The target is a contact-dependent growth inhibition system immunity protein from Burkholderiales.

Target sequence: MLDFWGGSVMGVHRILRCLFSACLNQDFDLIFGTADDAIRAFFDHGSRDEVLAAIEEIRAIVNMNLQESEAQKLILEDLGSCYYYPADWPSAALWLNHVVGLLGG

Starting nanobody, numbered sequentially along the chain rather than by an antibody scheme: QVQLVETGGGLVQPGGSLKLSCAASGSTFRFGRMGWYRQAPGKQRELVATMSSPGYTESEDSVKGRFTISRDNAKNTVYLQMNSLKPEDTAVYYCNAIRGSSRGEQYWGQGTQVTVSS

The two are predicted to dock like this:
């Protein structure tokens, strides 16, 4: 079974890691224009199952109620987003809920 | 070759108004948070007002109610409407912008002088 990026579906936050590291890569703004446009590209080109799994993974993170420093480490280091959301958003939770909206959730 | 260019500074009497503009050029990407800092002679650069691309703002208490920040995301441009200007607002005003990628790479303009004097 392959995800949108051809990787294994086994692992913690697997779909979201693929989404953030691939679509929000270091050149995402040159490729897509904005982070929102990168997320929209995932919505448009990902399978329905991948999009739904990404939404569920995001909601699980929001429900952990992480301290902001913990959320930044998870998103920017562990999940590999090169989009620096703190520049735009007061909290990870606000940004992540925005991403769910872009994915149709 | 990314450049932030401030315009709109000048000399104005107390109680007057100015509108600062800062436009990015040479960029093929859009900025996240943009805004204004100021530095008076002999003082450290201090926050005036910033606005994120979704519209979240932050401003210094001493300018609240007098200064209004706005932006045009499509043009990578941020504005500062300054009303009820006071002599203590005299400073060089610097544009700041943060790139959304590259872990928040920051860019600064060269500054525009605002002088509030009788």
């Amino acid at each position: 079974m392959l995800d949108f990026w051809g990787g294994s579906v086994m692992g913690v936050h697997r779909i979201l890691r693929c989404l953030f590291s691939a679509c929000l890569n270091q050149d995402f703004d040159l490729i897509f224009g904005t982070a929102d446009d990168a997320i929209r590209a995932f919505f448009d080109h990902g399978s329905r199952d991948e999009v739904l799994a990404a939404i569920e993974e995001i909601r699980a993170i929001v429900n952990m109620n992480l301290q902001e420093s913990e959320a930044q480490k998870l998103i920017l280091e562990d999940l590999g987003s090169c989009y620096y959301y703190p520049a735009d958003w007061p909290s990870a939770a606000l940004w992540l809920n925005h991403v769910v909206g872009l994915l149709g959730g | 070759q990314v450049q932030l260019v401030e315009t709109g500074g000048g000399l104005v009497q107390p109680g007057g108004s100015l509108k600062l503009s800062c436009a990015a050029s040479g960029s093929t990407f859009r900025f996240g948070r943009m805004g204004w800092y100021r530095q008076a002679p002999g003082k450290q650069r201090e926050l005036v007002a910033t606005m994120s691309s979704p519209g979240y703002t932050e401003s210094e208490d001493s300018v609240k109610g007098r200064f209004t920040i706005s932006r045009d995301n499509a043009k990578n441009t941020v504005y500062l409407q300054m009303n009820s200007l006071k002599p203590e607002d005299t400073a060089v005003y610097y544009c700041n912008a943060i790139r959304g990628s590259s872990r928040g790479e920051q860019y600064w303009g060269q500054g525009t002088q605002v002088t509030v004097s009788s």

All structures and effects on binding described here were predicted by computer, not measured.

The first step, Tyr56→Phe in the nanobody's CDR2, was predicted to be tolerated, with little change in binding. Tyr56 lay against the target's Trp89 and Pro90, and phenylalanine kept both contacts. The two side chains differ only by a hydroxyl group, which suggested that the ring was the useful part. With no clear gain, the starting design remained the parent sequence, the best so far and the base for the next substitution.

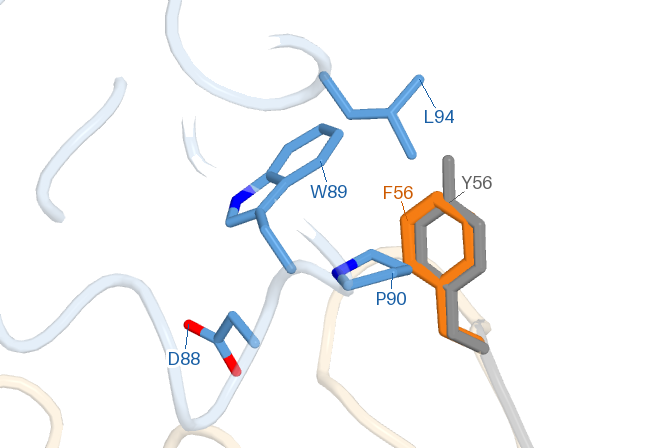
Tyr56→Phe beside the target's Trp89 and Pro90, with the old side chain in gray, the new one in orange and target residues in blue. Each close-up shows one of several predicted models, with close polar atoms joined by dashes; a bond that most other predictions lack is treated as absent in the text.

Gly100→Tyr, in CDR3, was predicted to weaken binding and was not kept. The glycine had formed a main-chain hydrogen bond with the backbone of the target's Tyr84, whereas the variant could not be placed reliably on the target. Glycine lets a loop approach closely and bend in ways other residues resist, so a bulky ring may have prevented that approach.

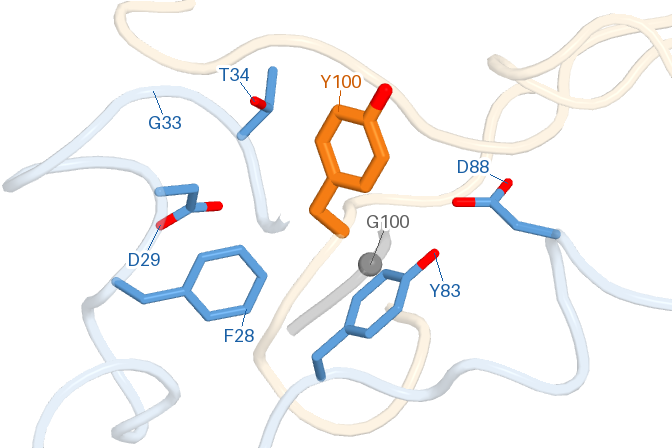
Gly100→Tyr with the target's Phe28, Asp29, Tyr83 and Asp88.

At the neighboring CDR3 position, Arg99→Tyr also ranked worse than the parent sequence. Arg99 had made a salt bridge with Asp29, on a helix of the target. Tyrosine has no positive charge to offer a carboxylate, which may explain the result, although its modelled position was too uncertain to read contacts from.

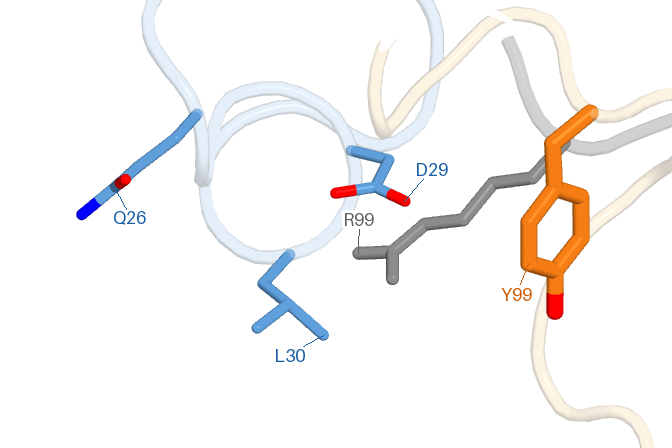
Arg99→Tyr near the target's Gln26, Asp29 and Leu30.

The CDR2 pair Ser53→Thr + Tyr56→Lys was predicted to diminish binding and was discarded. Ser53 had hydrogen-bonded to the target's Asp88 through both its backbone and its side chain, while Tyr56 covered the target's Trp89 and Pro90. No dependable arrangement emerged for the variant. Threonine's extra methyl could have crowded the hydrogen bonds, or lysine could have been a poor stand-in for a ring; this step could not separate the two.

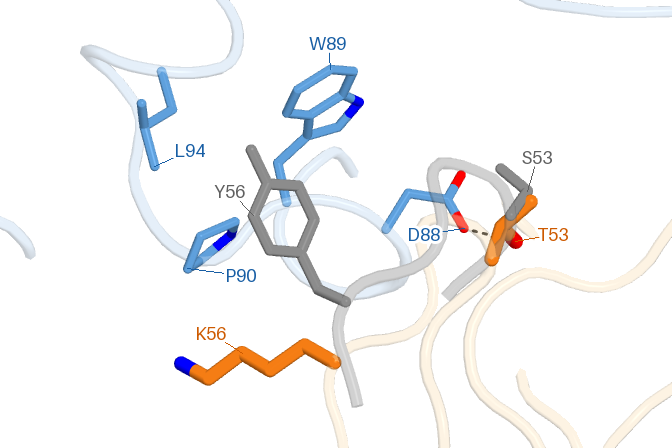
Ser53→Thr + Tyr56→Lys with the target's Asp88, Trp89 and Pro90.

Ser52→His, also in CDR2, was predicted to be damaging. The small serine had nestled against the target's Asp88 and made a hydrogen bond to its backbone. Histidine can form hydrogen bonds too, but its ring was probably too large to do so in the same space. The way this variant met the target was unresolved, and serine stayed.

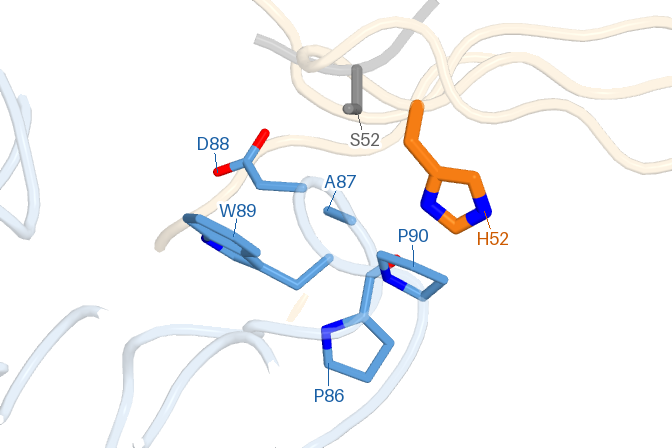
Ser52→His beside the target's Ala87, Asp88 and Trp89.

Further along CDR3, Arg103→Pro ranked level with the parent sequence and was not adopted. The arginine had only grazed the target's Cys82 and Tyr84, and proline made no consistent contact. That the loop accepted both a lost charge and a stiffer backbone suggested that this position lay at the margin of the interface.

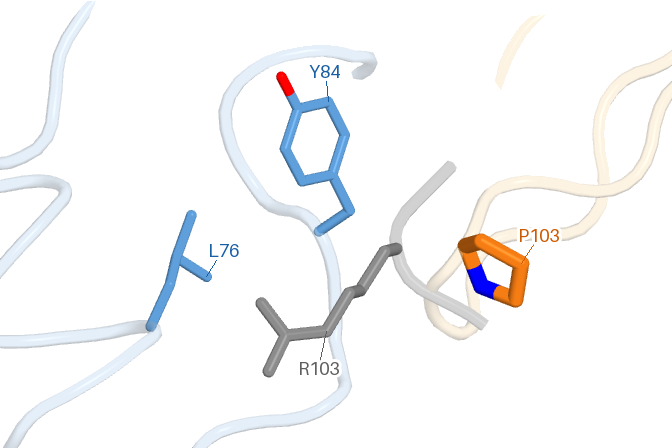
Arg103→Pro with the target's Leu76 and Tyr84.

Weaker binding was predicted for Tyr56→Asn, so the parent sequence stood. The tyrosine's contacts with the target's Trp89 and Pro90 gave way to an uncertain placement. Asparagine is short and polar, and it probably could not replace the broad face that an aromatic ring presents to tryptophan and proline.

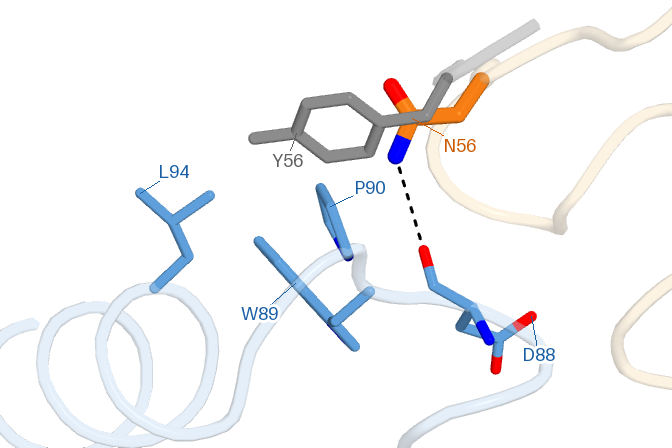
Tyr56→Asn near the target's Trp89 and Pro90.

Arg103→Lys was predicted to be tolerated but brought no clear benefit, and arginine was retained. Lysine preserved the charge while giving up even the faint contact with the target's Cys82 and Tyr84. Since residues as different as lysine and proline fared alike, this side chain appeared to contribute little.

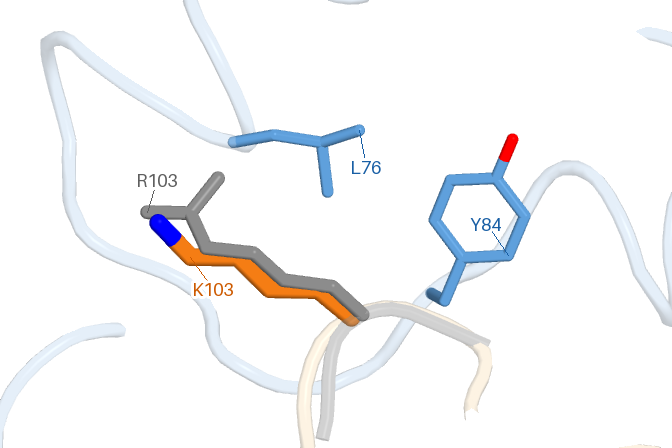
Arg103→Lys with the target's Leu76 and Tyr84.

The substitution Arg99→Gln ranked worse and was set aside. Glutamine can donate hydrogen bonds, but it is neutral and shorter than arginine, so it could not reproduce the salt bridge to the target's Asp29. No trustworthy binding geometry was obtained. As with tyrosine here, losing that pairing was a plausible cause.

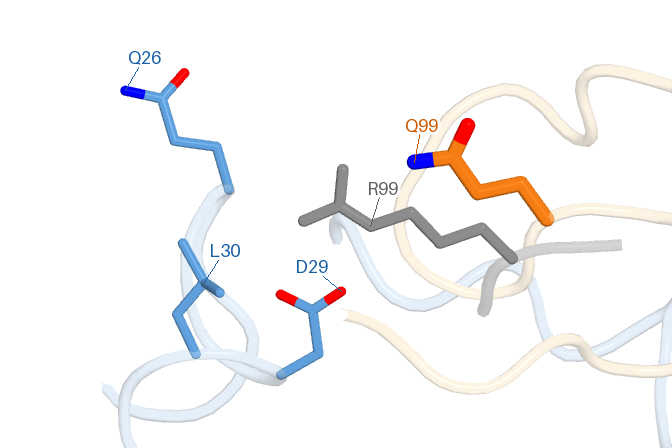
Arg99→Gln near the target's Gln26, Asp29 and Leu30.

In CDR1, Thr28→Arg was predicted to strengthen binding, and the variant became the new parent sequence. The contacts did not explain the gain, because threonine and arginine both merely brushed the target's Asp29 and Leu30. An extra positive charge near an acidic stretch of the target may have helped at a distance, but the arginine formed no salt bridge in the model.

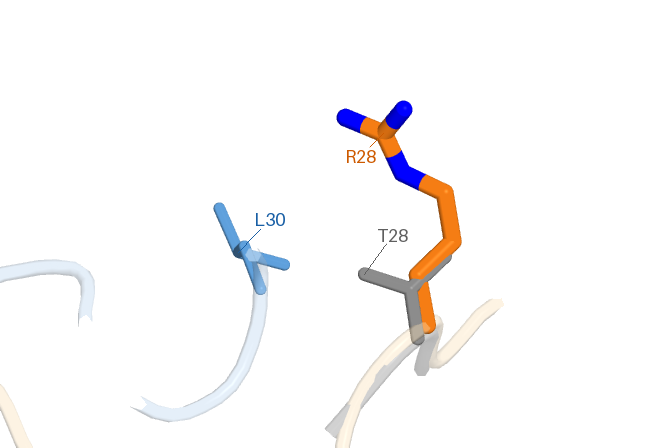
Thr28→Arg beside the target's Leu30.

Arg30→Gly, two residues along in CDR1, was predicted to diminish binding relative to this new parent sequence and was dropped. The arginine had made only light contact with the target's Thr34. Glycine gained a backbone hydrogen bond with the target's Gly33, and the nanobody's Ser102 came to rest against the target's Cys82. However, the nanobody's Arg33 no longer leaned on the target's Ala87, and its Ser101 lost a hydrogen bond to the backbone of the target's Gln26. A more flexible CDR1 may have shifted the whole fit, costing more than the new contacts returned.

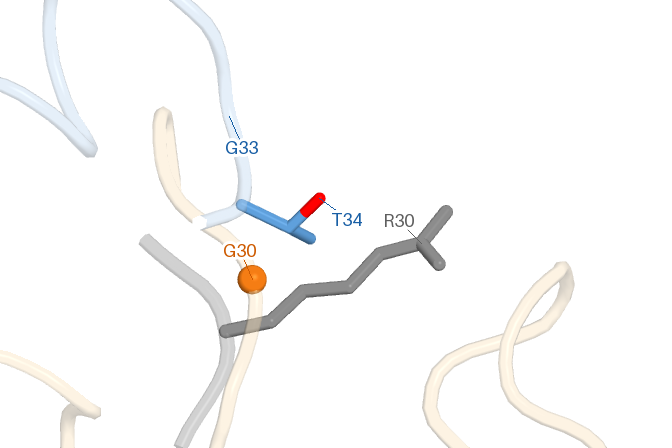
Arg30→Gly with the target's Gly33 and Thr34.

Tyr56→Val ranked far worse than the parent sequence. Where tyrosine had spread across the target's Trp89 and Pro90, the valine variant had no well-defined position. Valine is hydrophobic but short and branched, so nonpolar character alone seemed insufficient. Of the residues tried here, only the aromatic phenylalanine had matched tyrosine.

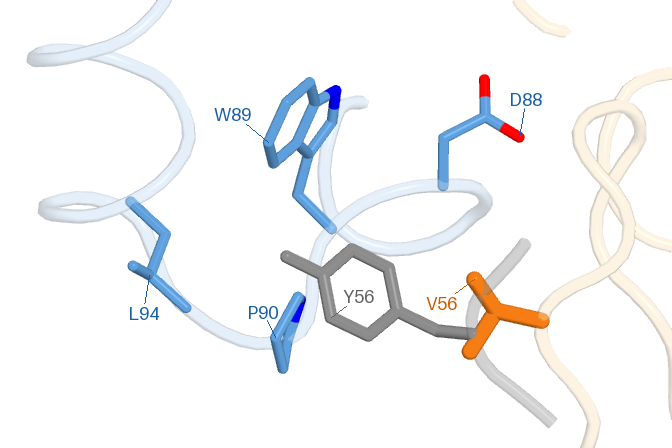
Tyr56→Val near the target's Trp89 and Pro90.

Arg99→Lys was predicted to weaken binding sharply and was rejected. Lysine kept the positive charge, yet the model gave no reliable complex in which to look for the salt bridge with the target's Asp29. Arginine reaches farther, and its flat guanidinium group can engage both oxygens of a carboxylate. The losses with tyrosine, glutamine and lysine together suggested that this geometry was needed, and that charge alone would not do.

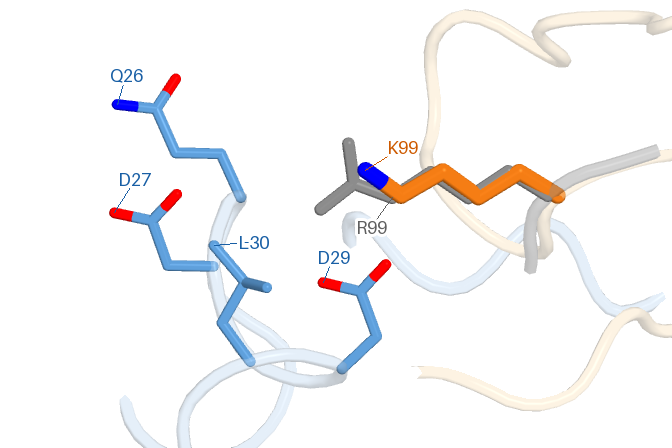
Arg99→Lys with the target's Gln26, Asp27, Asp29 and Leu30.

Together, Tyr56→Phe + Ser101→Arg were predicted to boost binding, and both entered the parent sequence. Phe56 kept the contacts with the target's Trp89 and Pro90. In CDR3, Ser101 had touched the target's Phe28 and hydrogen-bonded to the backbone of its Gln26. Arginine kept the hydrogen bond and traded the Phe28 contact for a salt bridge with the target's Asp27. Elsewhere, the nanobody's Arg33 lost its close packing with the target's Ala87. Because Tyr56→Phe alone had been neutral in the starting design, the gain most likely came from Arg101 and its new charge pairing.

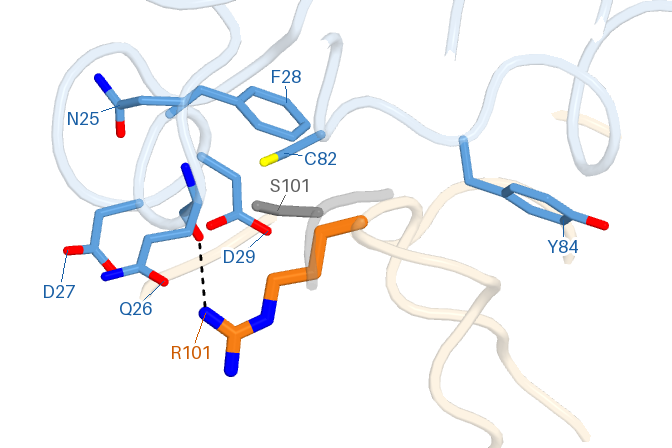
Ser101→Arg among the target's Gln26, Asp27, Phe28 and Asp29.

Ser102→Leu, next along CDR3, was predicted to be advantageous and was carried forward as well. Serine's backbone had formed a hydrogen bond with the backbone of the target's Cys82. Leucine preserved that bond and also laid its side chain against the cysteine. The improvement probably came from adding nonpolar contact at a position that the main chain already held in place.

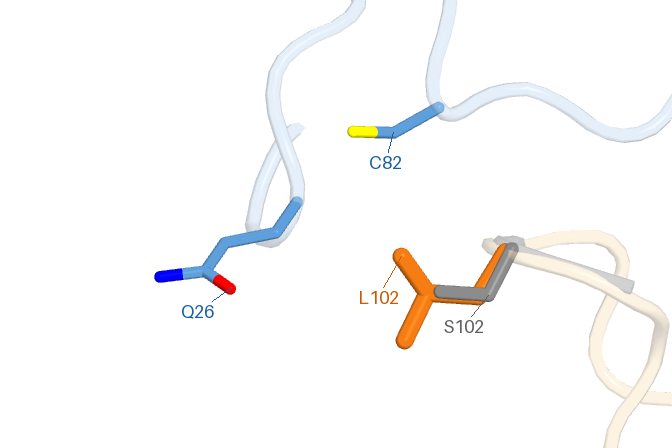
Ser102→Leu with the target's Gln26 and Cys82.

Gly100→Asp was predicted to be severely damaging, leaving the parent sequence unchanged. In place of glycine's backbone hydrogen bond with the target's Tyr84, the aspartate pressed against the target's Tyr83 and brought its negative charge close to the target's Asp88. The nanobody's Leu102 picked up contact with Tyr84, but its Arg33 and Ser53 lost backbone hydrogen bonds to Asp88, and its Arg101 lost the salt bridge with the target's Asp27. Since neutral tyrosine had also ranked worse here, the position probably had little room for a side chain, with charge repulsion adding to the cost.

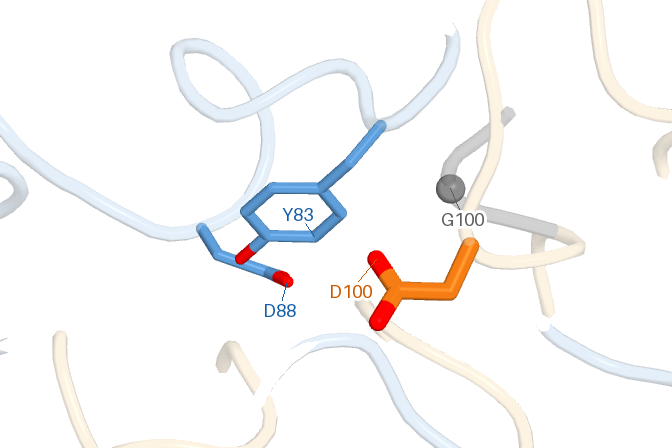
Gly100→Asp beside the target's Tyr83 and Asp88.

The best design overall carried Thr28→Arg + Tyr56→Phe + Ser101→Arg + Ser102→Leu. It ranked far better than the starting nanobody, although its predicted interface was only moderately confident.

Final nanobody: QVQLVETGGGLVQPGGSLKLSCAASGSRFRFGRMGWYRQAPGKQRELVATMSSPGFTESEDSVKGRFTISRDNAKNTVYLQMNSLKPEDTAVYYCNAIRGRLRGEQYWGQGTQVTVSS

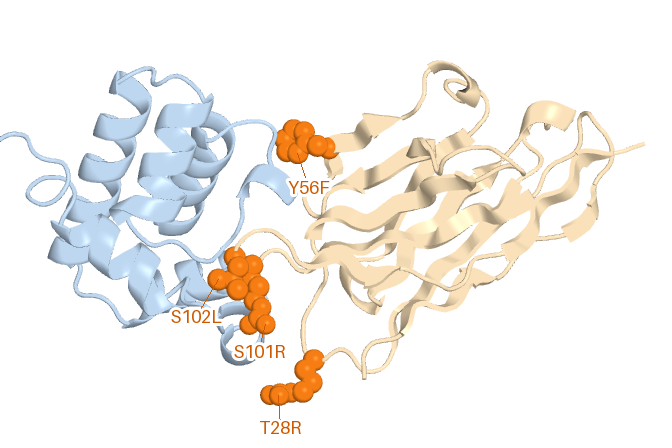
The whole final complex, with the target in pale blue, the nanobody in pale orange and the side chains that differ from the start as orange spheres.

For this target, the predictions favored arginines facing the acidic pair Asp27 and Asp29. The nanobody's Arg99 paired with Asp29 and accepted none of the replacements tried, while its Arg101 reached Asp27 and the backbone of Gln26. In CDR1, arginine was preferred to threonine at position 28 and to glycine at position 30, for less clear reasons. Along the target's loop from Cys82 to Tyr84, the preference was for backbone hydrogen bonds from CDR3, with glycine at nanobody position 100 and a nonpolar leucine at 102. Position 103 was permissive.

Around the target's Ala87 and Asp88, the modelled interface rested on hydrogen bonds from the nanobody's Arg33, Ser52 and Ser53, though Arg33 was never varied and Ser53 never on its own. The target's Trp89 and Pro90 were best matched by an aromatic ring at nanobody position 56, either tyrosine or phenylalanine. The predictions argued against smaller, nonaromatic residues there, against bulk at positions 52 and 100, against treating lysine as equivalent to arginine at 99, and against placing a negative charge beside the target's Asp88.